# Editing a nanobody against a bacterial ketosteroid isomerase-related protein

Target sequence: MRNIETVNTYLDGFRKNDHEQILSCLTDDIRWTVFGGFQVTGKEAYDRNIDGAPVFIDPPELEVVRMVEQGDVVMAELVGVAKRAAGGEMRMSMAEVFVMREGKIAERRAWVVELKENDFR

Starting nanobody (VHH): EVQLVESGGGLVQPGGSLTLSCAASGFPFSAFIMAWYRQAPGKKRELVAGIFTDGDTEYMDSVKGRFTISRDNAKNSVYLQMNSLRAEDTAVYYCAAYLNTGIDTFSYWGQGTLVTVSS

Predicted structure:
């Protein structure tokens, strides 16, 4: 339960574009992996890489479909909607695994699938 | 070892044309949105054109009809064709790559290439 609260606080930080809130939920040695994309280690590198992109209107719309905790692991199913600055939107289904250490996120592992012709809604 | 290397900048007369290229390596290029930004002296960096993974494009208003962004996923490259160049197009042009995670946006940036439009 406490770990789920930390993950929800972390996600709320992105909804508000609140870098201080986001970073407060992380260990100093945070490892962020997006499979098929990239890997980043450390809060400083993390903060540099979450500044948004002018091709999108930030913040994204974020829905937590479900979230479960077992031991030091929190798993979440999410839907994200990023609005494009030029119009239209980009919809994503995401799976996130958070590995916790001492009540903070030590590892964020992400699988992101863009929804196009197979939107399933 | 991620690299975004811009080329094709240079000096050109008003009304002229240039093609900028950006060669990418060290990441799965086809999964990233690609964009060109520019920064003129004393001004903020601004988006010029973007191209999404499905080929959808967007342009700032002042370059629509004059500039064309394109990508070649087989060559891990993105291009900016610049026609009818004007003095106000003078800037350092940067290649950028974005991956939207649904929660946030991750980015890589190139070092830039100078375009000077002058008689």

The site on this ketosteroid isomerase-related protein was largely hydrophobic. The binder's CDR3 lay against target residues including F14, W32, F38, L62 and M92, with charged R108 alongside. CDR1, CDR2 and the framework met the target's A53–F56 loop, while CDR1 also reached target G37 and CDR2 reached target R84.

All structures and outcomes here came from computational prediction, not from measurement. Numbering runs sequentially along each chain rather than by an antibody scheme. Each round edited the template, meaning the best design so far.

## Round 1: G102H

Binder G102, in CDR3, only grazed target P60, L62, G80, M92 and M94. With histidine there, the modelled interaction became far weaker. The variant could not be placed reliably, but a likely explanation was that the site left no room for a large side chain.

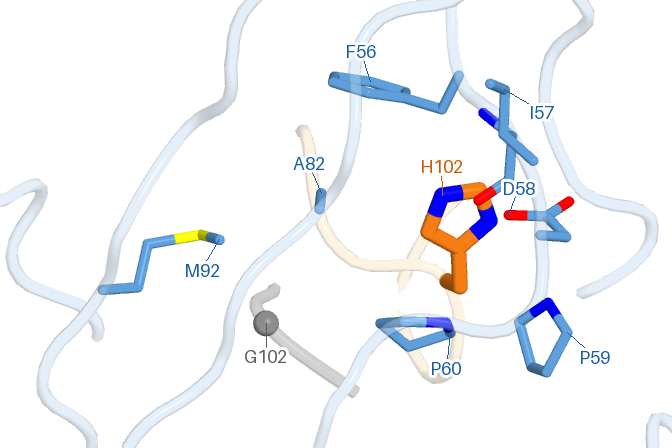
G102H overlaid on the template's pose near target F56, P60 and M92, with the old side chain gray, the new one orange and target residues blue. Each close-up shows one of several predicted models, with close polar atoms joined by dashes; the text counts only contacts that most of the models share.

## Round 2: Y98I

Isoleucine replaced CDR3's Y98, which rested against target A53. This edit was expected to help, and it joined the template. I98 still touched A53, while binder N100 lost target M90. A compact aliphatic group may have suited the loop, though the contacts did not explain the gain.

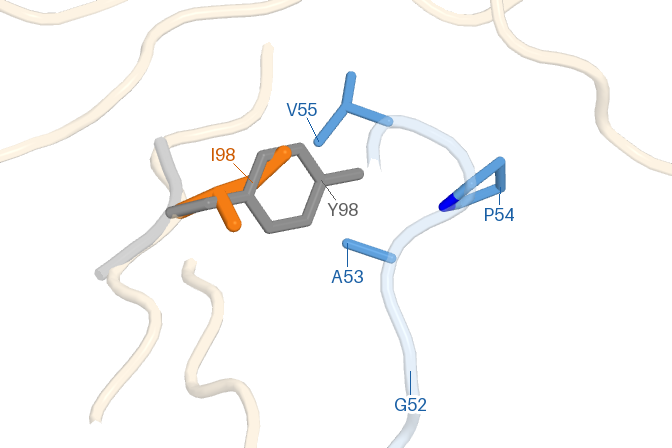
Y98I beside target G52, A53, P54 and V55.

## Round 3: D104N

CDR3's D104 lay against target F14 and W32 and formed a salt bridge with R108. Changing it to asparagine strengthened the modelled interaction, and the edit was kept. N104 retained both aromatic contacts and hydrogen-bonded to R108, as binder T101 now did too. A neutral amide was probably less costly to bury than a charge.

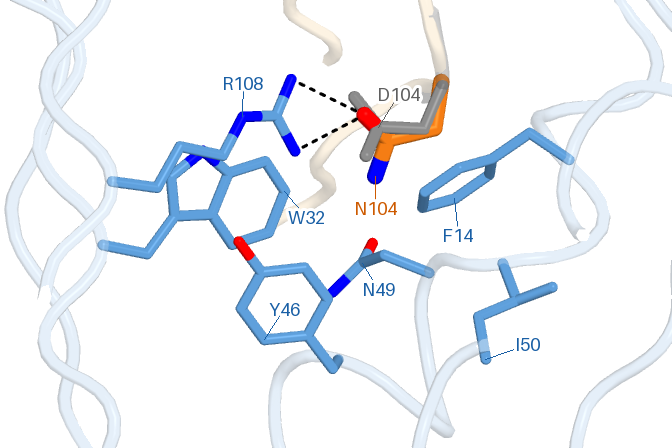
D104N among target F14, W32 and R108.

## Round 4: P28N

In CDR1, P28 touched target G37. Asparagine in its place left the modelled interaction about the same, so proline stayed. N28 hydrogen-bonded to the backbone of target G36 and G37, but lost CDR3 contacts may have offset those bonds.

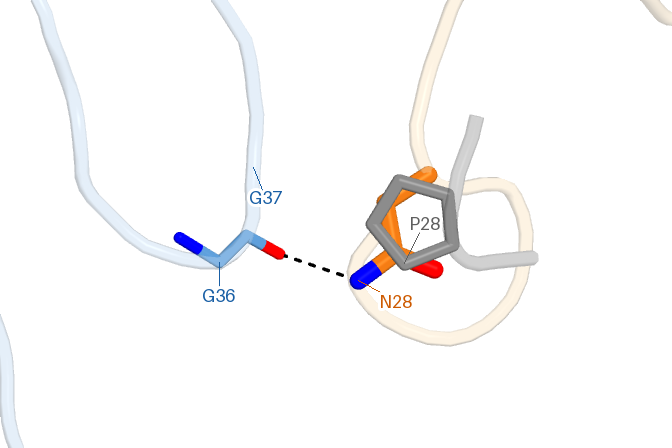
P28N beside target G36 and G37.

## Round 5: E58R

This edit reversed the charge of CDR2's E58, which leaned on target A86. It was expected to hurt badly and was dropped. R58 hydrogen-bonded to the backbone of target G87, while binder D54 lost its salt bridge to target K116. Repulsion from nearby target R84 may have contributed.

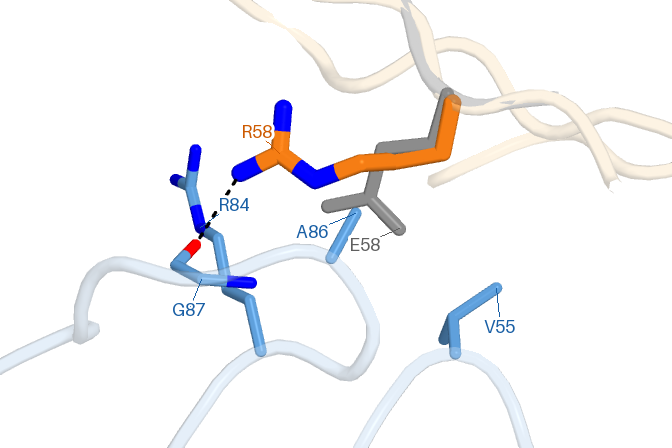
E58R near target R84, A86 and G87.

## Round 6: N104S

Serine shortened binder N104, which contacted target F14, W32 and R108. The modelled interaction weakened, and the template kept asparagine. S104 held only F14, and binder T101 also lost its bond to R108. Serine was probably too short to span these partners.

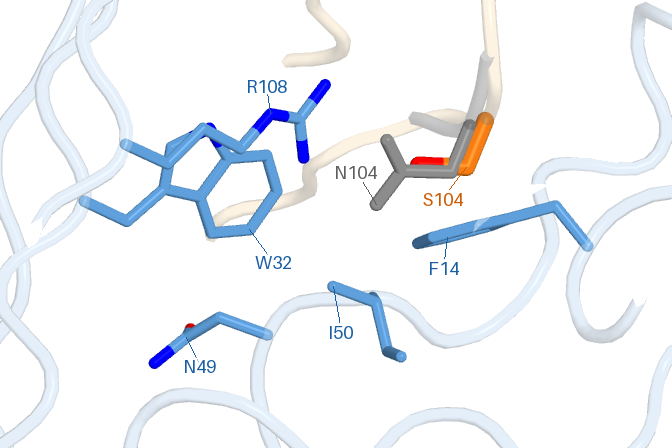
N104S among target F14, W32 and R108.

## Round 7: T105V and F106L

Two CDR3 residues changed, T105 to valine and F106 to leucine. The threonine had touched target G52 and F56 and hydrogen-bonded to the A53 backbone, and the phenylalanine had met target W32, F38, V40 and N49. Together the edits were expected to hurt, and neither was kept. V105 retained only F56, and L106 lost V40. Either the missing hydroxyl or the missing ring could have been responsible.

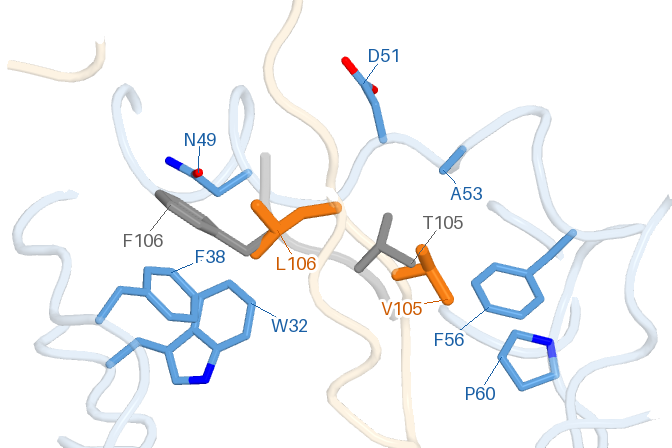
T105V and F106L near target W32, F38, A53 and F56.

## Round 8: N100M and N104I

Methionine replaced CDR3's N100, which touched target F56, M90 and M92, while isoleucine replaced N104, the partner of target F14, W32 and R108. The modelled interaction grew much weaker, and the template stood. M100 touched target I57 and M90, while I104 gained target I50 but lost the R108 bond. Removing both amides may have reseated CDR3, though their shares of the loss were unresolved.

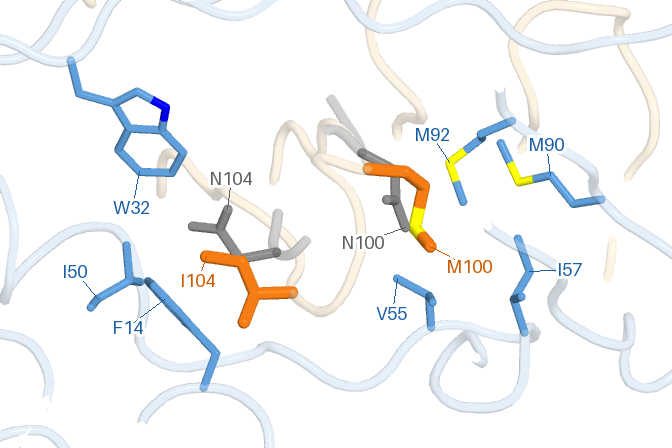
N100M and N104I near target F14, W32, I50, I57 and M90.

## Round 9: I33L and L99F

CDR1's I33, against target F56, became leucine, and CDR3's L99, against target F38, became phenylalanine. A stronger modelled interaction followed, and both edits entered the template. L33 added target V55, while F99 spread across target V34, G37, F38 and V112. Broader hydrophobic packing was the likely cause, but neither edit could be credited alone.

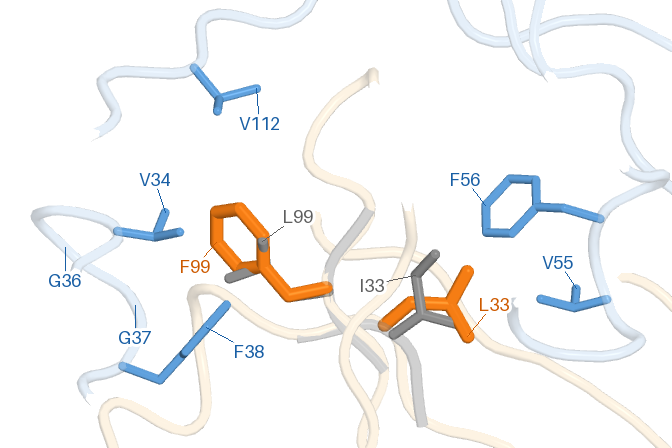
I33L and L99F near target V34, F38, V55, F56 and V112.

## Round 10: P28T

Threonine replaced binder P28, beside target G37. The edit was expected to make little difference and was not retained. T28 hydrogen-bonded to the backbone of target G36 and G37, while binder N104 lost target W32 and R108. Gains and losses seemed to cancel.

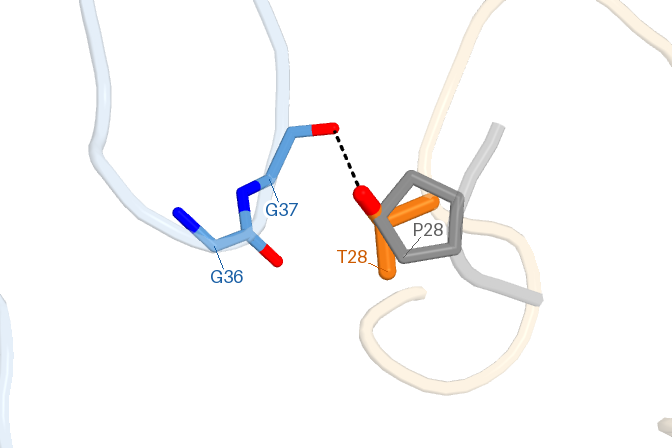
P28T beside target G36 and G37.

## Round 11: P28W

The same proline, resting on target G37, was changed to tryptophan. The modelled interaction got weaker, so P28 remained. W28 touched target G36 and G37 without the hydrogen bonds made by asparagine or threonine. Its bulk may have been awkward here, although the contacts gave no clear cause.

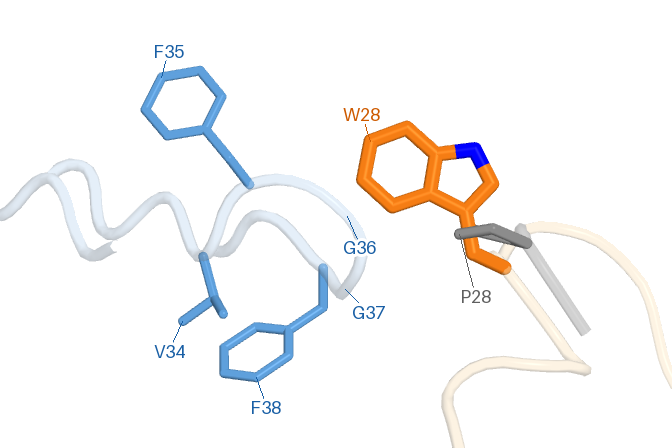
P28W along the target stretch from V34 to F38.

## Round 12: L33Y and S107K

Binder L33, against target V55 and F56, became tyrosine, and CDR3's S107, whose backbone hydrogen-bonded to target N49, became lysine. The pair was expected to hurt severely and was discarded. Y33 lost F56, and K107 merely brushed target N49 and D51–A53. Poorer packing, the lost bond or both could have accounted for the decline.

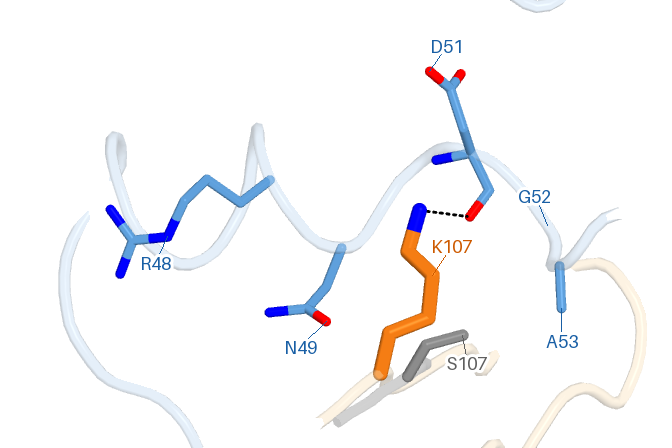
S107K near target N49, D51, G52 and A53.

## Round 13: T105P

Proline replaced binder T105, which touched target G52 and F56 and bonded to the A53 backbone. This weakened the modelled interaction, and threonine stayed. P105 kept only G52. Like valine, proline lacked a hydroxyl, suggesting that hydrogen bonding mattered here, though proline might also have constrained the loop.

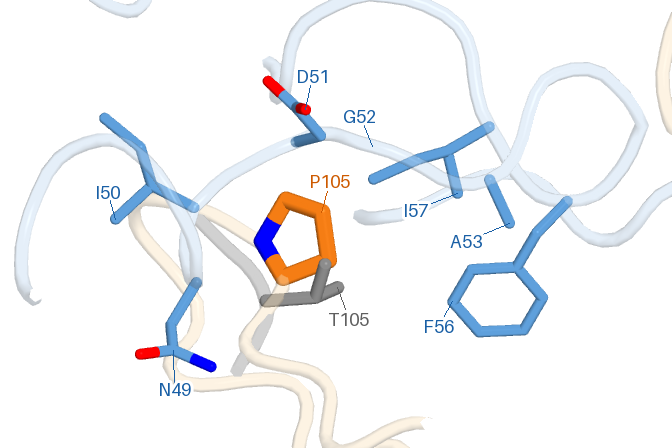
T105P near target G52, A53 and F56.

## Round 14: T101I

CDR3's T101, hydrogen-bonded to target R108, became isoleucine. The modelled interaction weakened sharply, and the edit was rejected. I101 traded that bond for contacts with target M90, M92 and V112, while binder L33 lost target V55 and F56. The larger nonpolar group apparently shifted the binder as well as depriving R108 of a partner.

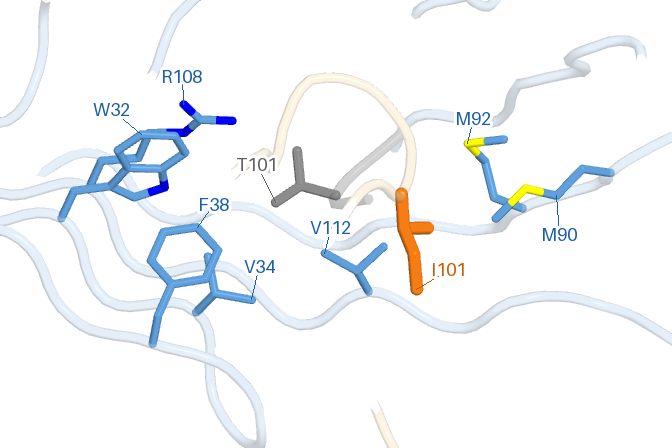
T101I among target M90, M92, R108 and V112.

## Round 15: N104I

Binder N104, contacting target F14, W32 and R108, again became isoleucine, this time alone. The edit was expected to hurt and was left out. I104 touched target F14 and I50 but neither W32 nor R108. Taken with aspartate and serine, this suggested that the position favored a neutral polar group with sufficient reach.

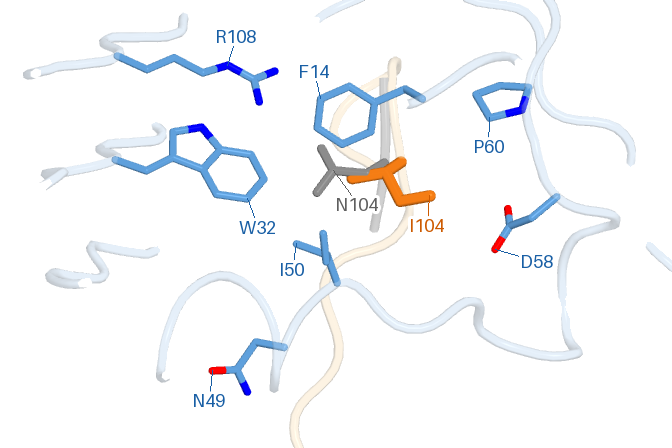
N104I among target F14, W32, I50 and R108.

## Round 16: F52K and F106V

Lysine replaced CDR2's F52, which lay against target F56 and R84, and valine replaced binder F106, against target W32, F38, V40 and N49. The modelled interaction became far weaker, leaving the template unchanged. K52 put a positive charge near R84, and V106 lost V40. Repulsion and reduced packing were both plausible causes, but could not be separated.

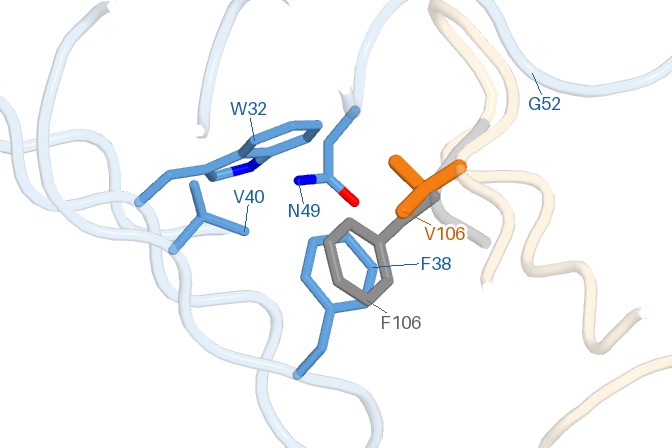
F106V near target W32, F38, V40 and N49.

## The final design and what the target favored

The best design came from round 9 and carried I33L, Y98I, L99F and D104N. Its modelled interaction was far stronger than the starting nanobody's, and its interface was confidently predicted.

Final sequence: EVQLVESGGGLVQPGGSLTLSCAASGFPFSAFLMAWYRQAPGKKRELVAGIFTDGDTEYMDSVKGRFTISRDNAKNSVYLQMNSLRAEDTAVYYCAAIFNTGINTFSYWGQGTLVTVSS

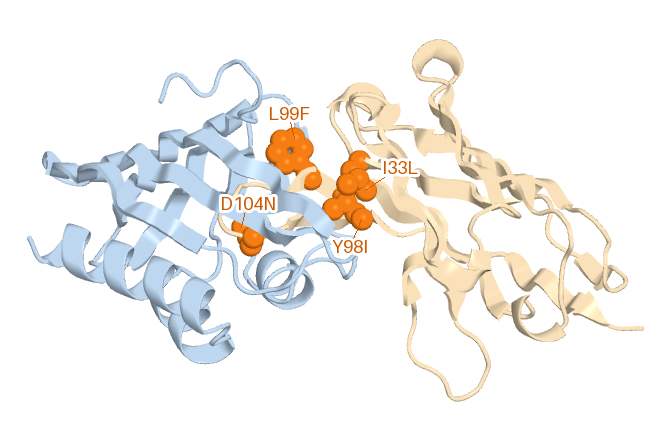
The final complex, with the target pale blue, the binder pale orange and the side chains changed by I33L, Y98I, L99F and D104N as orange spheres.

The predictions favored an interface carried mainly by CDR3. Binder F99 and F106 set aromatic rings around target F38, while binder L33 and I98 offered aliphatic groups to the target's A53–F56 loop. Binder I103, never edited, packed among target L11, F14, L62 and L78. Between these hydrophobic residues, the models preferred neutral polar ones: T101 and N104 toward target R108, and T105 toward the target's A53 backbone. Near target R84, they favored keeping the binder's aromatic F52 and acidic E58.

The predictions argued against bulk at binder positions 102 and 28, positive charge at 58 and possibly 52, and trading CDR3's hydrogen bonds for nonpolar contacts, even in so hydrophobic a site.